The starting design is a 64-residue minibinder whose two helices lie against an HPt domain-containing protein from a Gemmatimonadota bacterium.

Target sequence: MDDYVSKPIDPEELEDKVRRFLDEQLDFDVVRALELTGGNAGVFRNVAMMFLDAAAGRLEAIKQAVAGSDSEALENGAHSLKGVAASLALHRVSKVSASLEQAGADRVWAGTSQMVADLELCLAAGITAFRAELGSKSAQAGS

Starting binder sequence: SKEEIALTQATRRILSRAANRFIRTFIILNGGEGAEERAKEIRAKYKRIAKKLIPKLLKEYRNQ

Predicted starting complex, target first:
Amino acid sequence: MDDYVSKPIDPEELEDKVRRFLDEQLDFDVVRALELTGGNAGVFRNVAMMFLDAAAGRLEAIKQAVAGSDSEALENGAHSLKGVAASLALHRVSKVSASLEQAGADRVWAGTSQMVADLELCLAAGITAFRAELGSKSAQAGS
Amino acid sequence: SKEEIALTQATRRILSRAANRFIRTFIILNGGEGAEERAKEIRAKYKRIAKKLIPKLLKEYRNQ
């Protein structure tokens, strides 16, 4: 049963439940993102700025692929976004991108309009959260 | 009950540790600039999360 707490209370079970709840509440897992770079803030910052600079274009490419029923463009664009999002611990973006990638691979278009809408929302939320964690220096360095 | 109090306290400790990891990560990324303001925001956010989560966990515990 996923919706219960053991008697007696199991500390590991409790920690896992709290972490899963946190994952639902957070648009961006910055702790994990920094861990993925080996704790290297400079590497993290460089990858992050490259992603932020390209995010709108990546989303637009996916939207055009869906609109045009271009399965290879969808699969490739979604694969690319999935990978970069995973590298930055943007879990929701990566998950929705994976669904779009699979839709492209399978040539299945039912539900893709909703998947694109979901992607647009979680991408915007993730970028907003992401910019908040980079602080004003990161925003100032936008060149 | 004693077990319900223990559940509440354990949940708060877990969330406090997560908030502290978040704050430390912010400091690593930003060199400490803005850390005090961000820490207040993060702690407030985690307090709101606790306010939602603890009653949910207590309800699940009681329903066992």

In the binder's first helix, Leu7, Ile14 and Leu15 cover a nonpolar stretch that includes target Leu14, Val18 and Leu22. Further along, Phe22, Thr25, Ile28 and Leu29 meet the surface running from target Val30 to Phe44. The second helix sets Ile49 and Leu53 against target Phe21 and ends beside the target's N-terminal segment.

All structures and binding effects described here are computed predictions rather than measurements. Each variant is made from the incumbent, the best design so far, and residues belong to the binder unless marked as the target's.

## Variant 1

Do phenylalanine in place of Leu29 and methionine in place of Glu33 give better affinity than the incumbent has?

Result: No, predicted affinity is poorer. Phe29 reaches beyond target Ala41 and Phe44 to more nonpolar neighbours, but Ile28 loses target Leu34, and Met33 gives up a salt bridge to target Lys137. Either crowding by the ring or the lost charge pair could be responsible. The starting design stays.

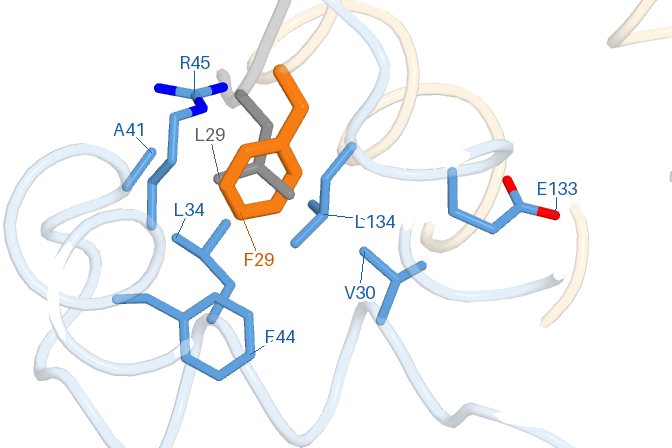
Phenylalanine in place of Leu29 near target Leu34, Ala41 and Phe44, with the old side chain gray, the new one orange and target residues blue. Here and below, any dashes link polar atoms that lie close in one sampled model; a bond that most other predictions lack is treated as absent in the text.

## Variant 2

How do isoleucines in place of Leu57 and Glu60 affect complex formation?

Result: It is predicted to be about the same, so neither is kept. Ile57 only grazes the target, while Ile60 trades a salt bridge with target Lys17 for contact with target Val5. Removing a negative charge near target Asp3 may offset the losses.

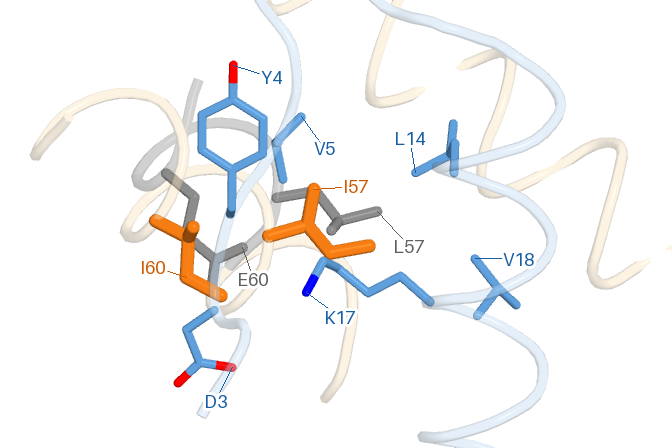
Isoleucines in place of Leu57 and Glu60, near target Asp3, Val5 and Lys17.

## Variant 3

In which direction do arginine in place of Ala18 and histidine in place of Phe22 push binding?

Result: Sharply upward in the prediction, making this the incumbent. Arg18 forms a salt bridge with target Asp29, which alanine cannot. His22 keeps a ring against target Val30 and adds a hydrogen bond to target Glu133, plausibly suiting that acidic neighbour better than phenylalanine does. This variant alone cannot divide the credit.

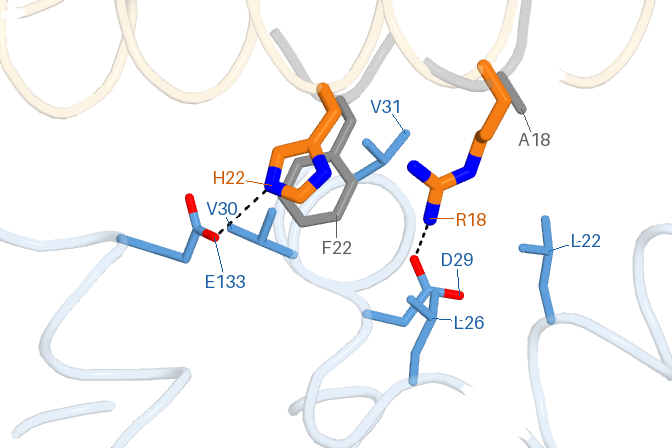
Arginine in place of Ala18 and histidine in place of Phe22, near target Asp29, Val30 and Glu133.

## Variant 4

Do threonine in place of His22 and methionine in place of Lys45 improve on the incumbent's affinity?

Result: No, modelled affinity is poorer, and the incumbent stands. The shorter Thr22 scarcely reaches target Val30, Val31 and Glu133 and loses the hydrogen bond. Met45 settles against target Leu26 and Arg21 pairs with target Glu35, apparently without making up the difference.

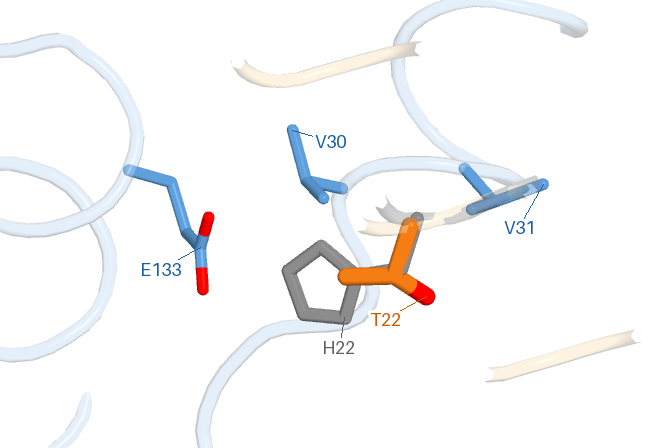
Threonine in place of His22, near target Val30, Val31 and Glu133.

## Variant 5

What happens to complex formation with valines in place of Ile28 and Leu53?

Result: Little change is predicted, and neither is adopted. Val28 still meets target Leu34, while Val53 keeps target Phe21 but loses target Val18. Both sites seem to tolerate a smaller nonpolar side chain.

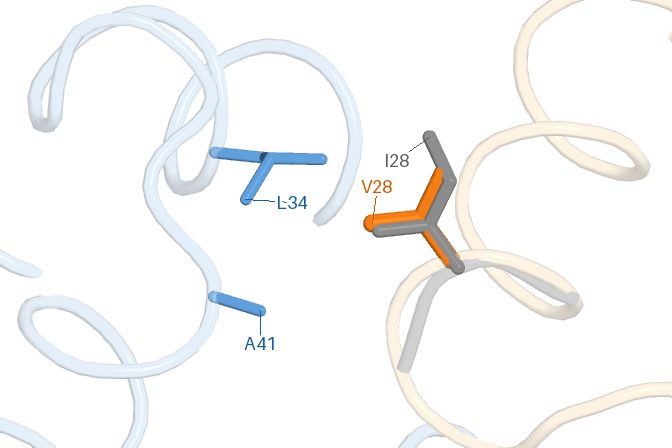
Valine in place of Ile28, near target Leu34 and Ala41.

## Variant 6

Which way do alanine in place of Arg18 and methionine in place of Lys45 move binding?

Result: Predicted binding moves upward, and this becomes the incumbent. Restoring Ala18 removes the salt bridge to target Asp29. Met45, like the lysine, only brushes target Leu26, and Ile49 regains target Gln25. These contacts do not readily explain the gain, but Arg18 is evidently dispensable, which points to His22 as the useful mutation in variant 3.

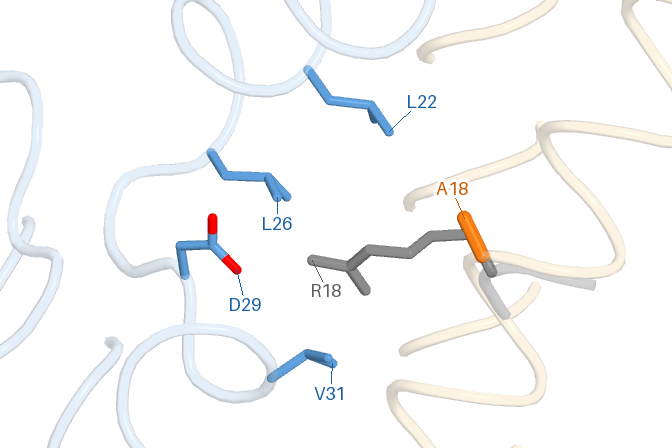
Alanine in place of Arg18, near target Leu22, Asp29 and Val31.

## Variant 7

Is affinity better with arginine in place of Ala6 and lysine in place of Leu57?

Result: No, computed affinity is about equal, so the incumbent stays. Position 6 remains at the fringe of target Ile9. Lys57 puts a positive charge beside target Lys17, whose salt bridge with Glu60 disappears, suggesting that this pairing contributes little.

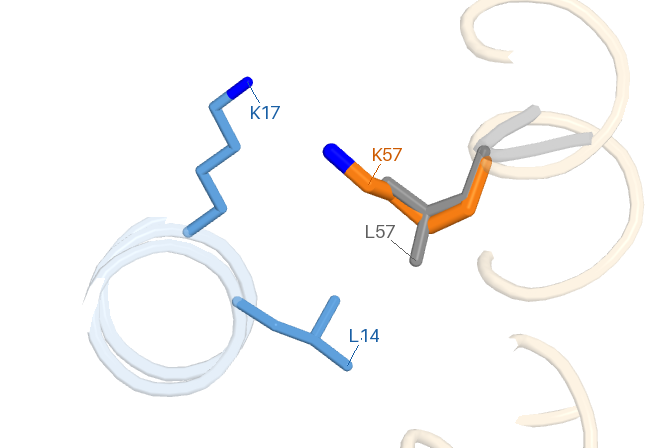
Lysine in place of Leu57, near target Leu14 and Lys17.

## Variant 8

How does complex formation respond to glutamate in place of Leu29 and lysine in place of Glu60?

Result: It is predicted to be strongly disfavoured, and the variant is dropped. The binder cannot be placed reliably, so its new contacts are unknown. In the incumbent, Leu29 lies against target Ala41 and Phe44, where burying a charge would probably be costly. Lys60 also reverses the charge that pairs with target Lys17.

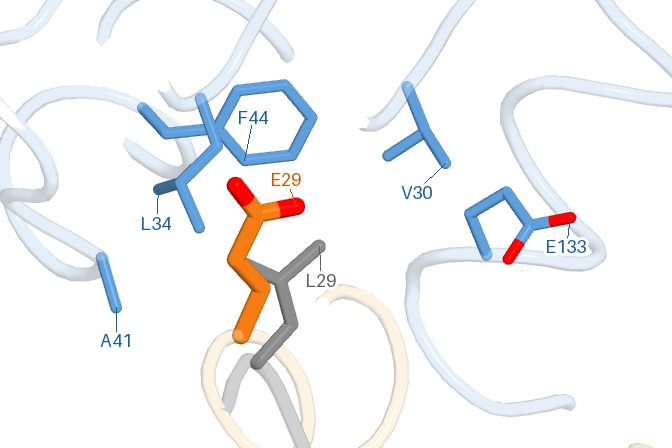
Glutamate in place of Leu29, laid onto the incumbent's pose near target Leu34, Ala41 and Phe44.

## Variant 9

In which direction do tyrosine in place of Leu15 and isoleucine in place of Thr25 push binding?

Result: Steeply downward, by prediction, so neither is kept. Tyr15 still meets target Val18 and Leu22, and Ile25 still meets target Val30, Val31 and Leu34. The unchanged partners leave the drop unexplained, though either site may lack room for extra bulk.

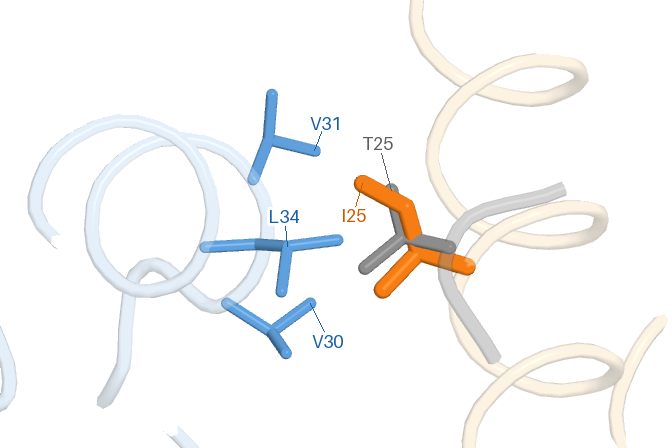
Isoleucine in place of Thr25, near target Val30, Val31 and Leu34.

## Variant 10

Do methionine in place of Ala6 and phenylalanine in place of Gln64 give better affinity?

Result: No, expected affinity is about equal, and the incumbent remains. Met6 finds no lasting partner. Phe64 lies along target Tyr4 through Lys7, where glutamine has only glancing contact. Extra contact at this end of the binder seems to earn little.

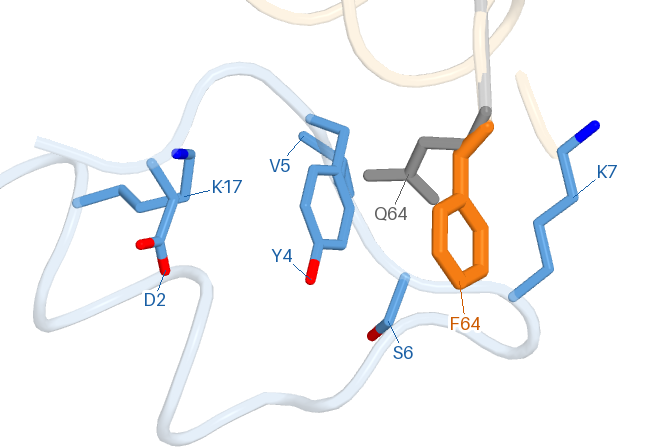
Phenylalanine in place of Gln64, near target Tyr4, Val5, Ser6 and Lys7.

## Variant 11

What do lysine in place of Glu60 and glutamate in place of Tyr61 do to complex formation?

Result: They are predicted to leave it essentially unaffected and are not adopted. Lys60 turns the salt bridge with target Lys17 into a meeting of like charges, and Glu61 loses tyrosine's contact and backbone hydrogen bond with target Lys7. Tolerance of Lys60 here implicates Glu29 in variant 8.

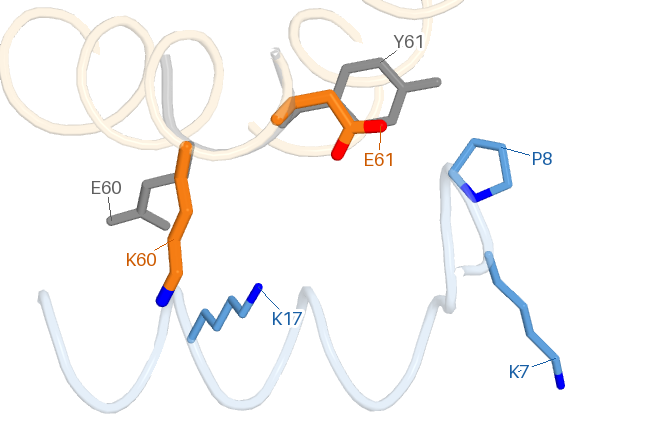
Lysine in place of Glu60 and glutamate in place of Tyr61, near target Lys7 and Lys17.

## Variant 12

Which way does binding go with tyrosine in place of Ile49 and lysine in place of Tyr61?

Result: Predicted binding stays roughly put, and the incumbent is unchanged. Tyr49 retains target Phe21, Leu22 and Gln25 and adds target Leu26, while Lys61 lets go of target Lys7. Position 49 appears to have room for a ring.

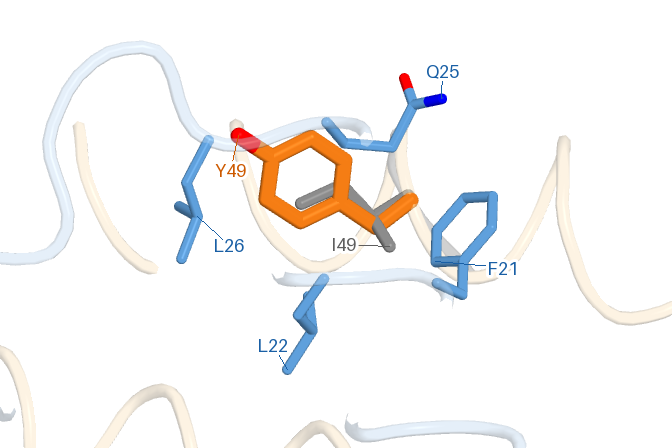
Tyrosine in place of Ile49, near target Phe21, Leu22, Gln25 and Leu26.

## Variant 13

Do tyrosine in place of His22 and valine in place of Leu53 raise affinity above the incumbent's?

Result: No, predicted affinity is far poorer, and both are discarded. Tyr22 still hydrogen-bonds to target Glu133, but Phe26 loses contact with that residue. Val53 again loses target Val18, a change tolerated in variant 5. Suspicion therefore falls on tyrosine, whose larger ring may disturb the local fit.

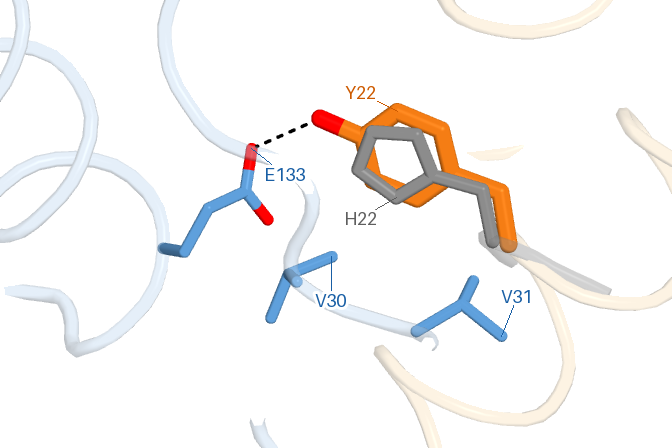
Tyrosine in place of His22, near target Val30, Val31 and Glu133.

## Variant 14

How do tyrosine in place of Asn30 and lysine in place of Arg38 affect complex formation?

Result: It is modelled as strongly disfavoured, so the incumbent holds. Asn30 hydrogen-bonds to the backbone of target Glu133 and Gly135, whereas Tyr30 bonds to that of target Glu133 and Leu134. Lys38 preserves the salt bridge to target Glu133, but Phe26 loses its contact there. Altered geometry around this glutamate is a plausible cause, with neither mutation isolated.

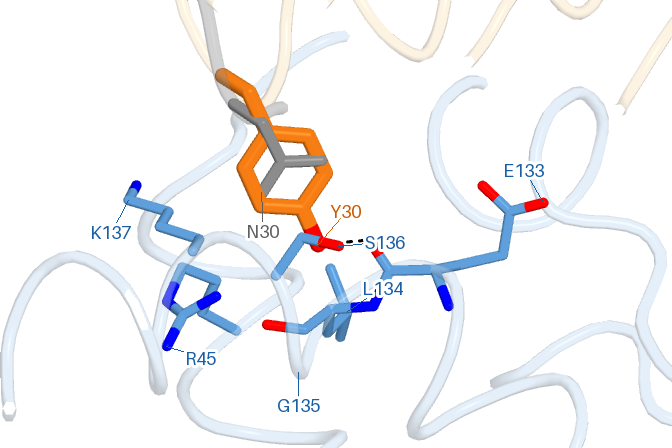
Tyrosine in place of Asn30, near target Glu133, Leu134, Gly135 and Lys137.

## Variant 15

In which direction do methionine in place of Leu7 and valine in place of Leu29 push binding?

Result: Downward in the prediction, and neither is retained. Met7 keeps target Ile9 but loses target Leu14. Val29 rests on target Phe44 and Arg45 and no longer reaches target Ala41. Leucine may fill either site more completely.

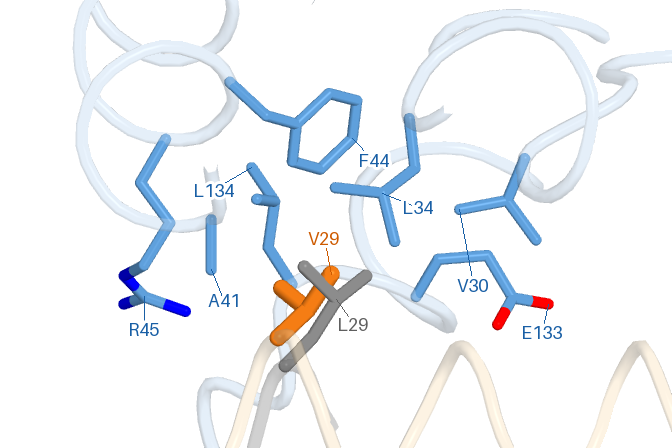
Valine in place of Leu29, near target Ala41, Phe44 and Arg45.

## Variant 16

Do aspartates in place of Thr11 and Tyr61 give the binder better affinity?

Result: No, computed affinity is much poorer, and the incumbent stays. Asp61 loses target Lys7, but so do the tolerated glutamate and lysine at that position. Asp11, like threonine, only skims target Leu14 and Val18. The contacts settle little, although a charge beside that nonpolar surface is a plausible liability.

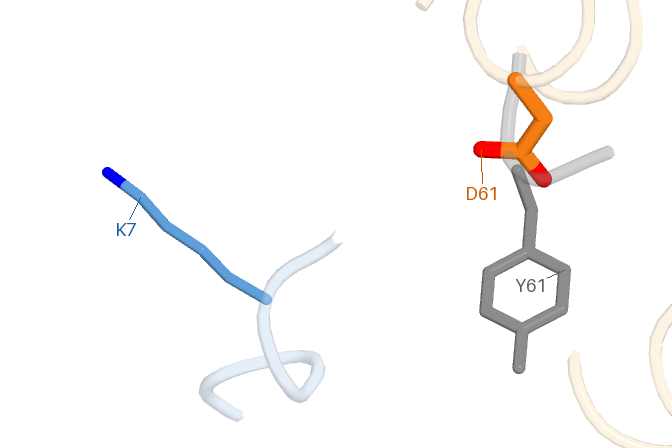
Aspartate in place of Tyr61, near target Lys7.

## Variant 17

What happens to complex formation with leucine in place of Thr25 and lysine in place of Phe26?

Result: It is predicted to be heavily disfavoured, and the pair is dropped. Leu25 keeps target Val30 but loses target Val31 and Leu34, and Ile28 also leaves the latter. Lys26 stays against target Glu133, yet Arg38 loses its salt bridge there. Together the mutations seem to unsettle both neighbouring patches.

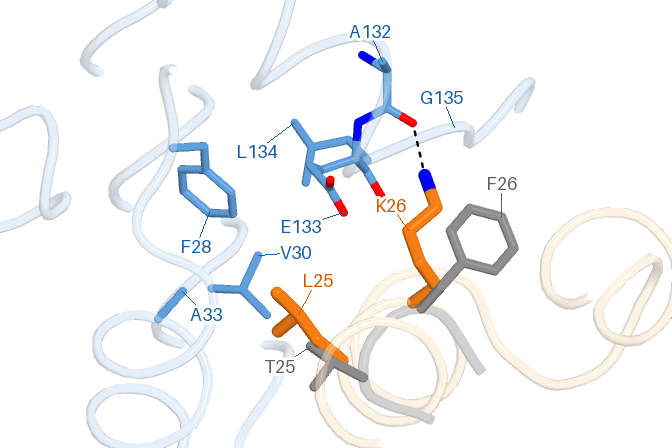
Leucine in place of Thr25 and lysine in place of Phe26, near target Val30, Glu133 and Leu134.

## Variant 18

Which way do arginine in place of Thr25 and tyrosine in place of Arg62 move binding?

Result: Predicted binding moves far downward, so neither is kept. Arg25 retains target Val31 and Leu34 but loses target Val30, while Tyr62 gives up only a faint contact with target Lys7. A long, charged side chain on the nonpolar patch seems the likelier cause.

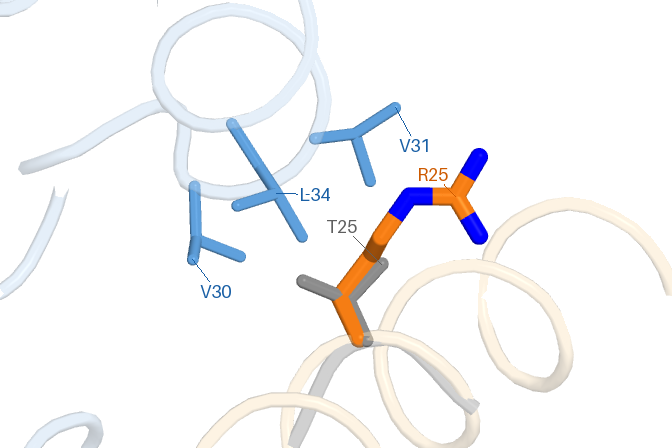
Arginine in place of Thr25, near target Val30, Val31 and Leu34.

## Variant 19

Do valine in place of Tyr46 and tryptophan in place of Gln64 improve affinity?

Result: No, modelled affinity is far poorer, and the incumbent stands. Val46 loses tyrosine's hold on target Leu22, and His22 parts from target Glu133, hydrogen bond included. Trp64 leans on target Lys7. Since position 64 tolerates a ring in variant 10, losing Tyr46 is the more probable cause.

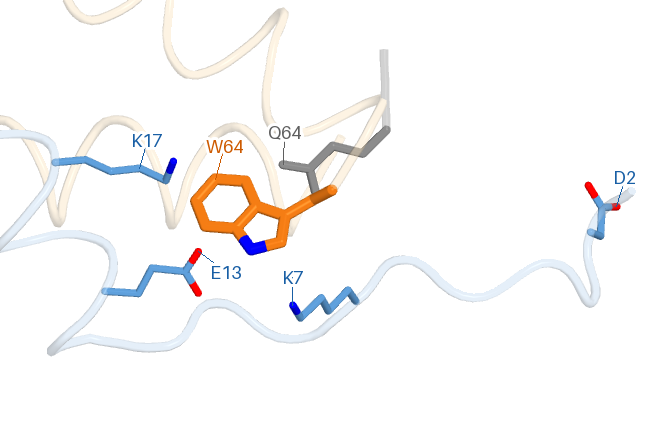
Tryptophan in place of Gln64, near target Lys7, Glu13 and Lys17.

## What the target wants

The best design overall is variant 6, predicted to bind far better than the start and with a confidently modelled interface. It carries histidine in place of Phe22 and methionine in place of Lys45.

Final binder sequence: SKEEIALTQATRRILSRAANRHIRTFIILNGGEGAEERAKEIRAMYKRIAKKLIPKLLKEYRNQ

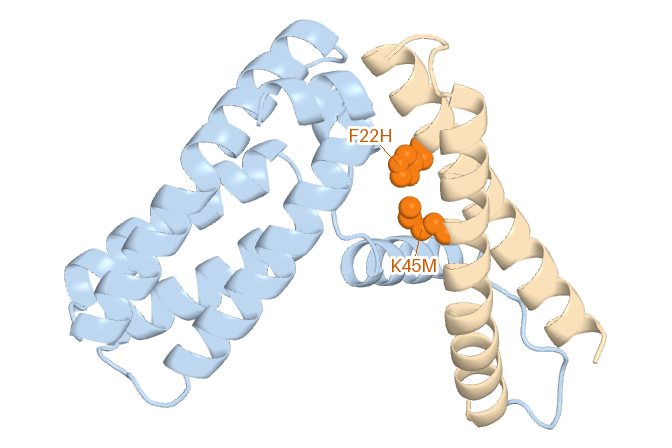
The whole final complex, with the target pale blue, the binder pale orange and the side chains that differ from the start as orange spheres.

Because the mutations come in pairs, preferences at single positions are inferences. The predictions favour a precise fit around target Glu133: His22 hydrogen-bonding to it, Phe26 resting against it, Asn30 bonding to its backbone and Arg38 supplying a salt bridge. At position 22, a compact polar ring fares better than phenylalanine, threonine or tyrosine.

On the target's nonpolar surfaces, the predictions favour small Thr25 against target Val30, Val31 and Leu34, medium-sized Leu29 against target Ala41 and Phe44, and aromatic Tyr46 against target Leu22. They also support keeping Leu7, Leu15 and an uncharged residue at position 11. Positions 28, 49 and 53 accept the other hydrophobic side chains tried, while positions 6, 57, 60, 61 and 64 allow varied substitutions without predicted gain.

The changes to avoid, on these predictions, are added bulk at position 25, a different size or a charge at 29, a smaller side chain at 46, and anything that disturbs the cluster around target Glu133, even when it adds contacts.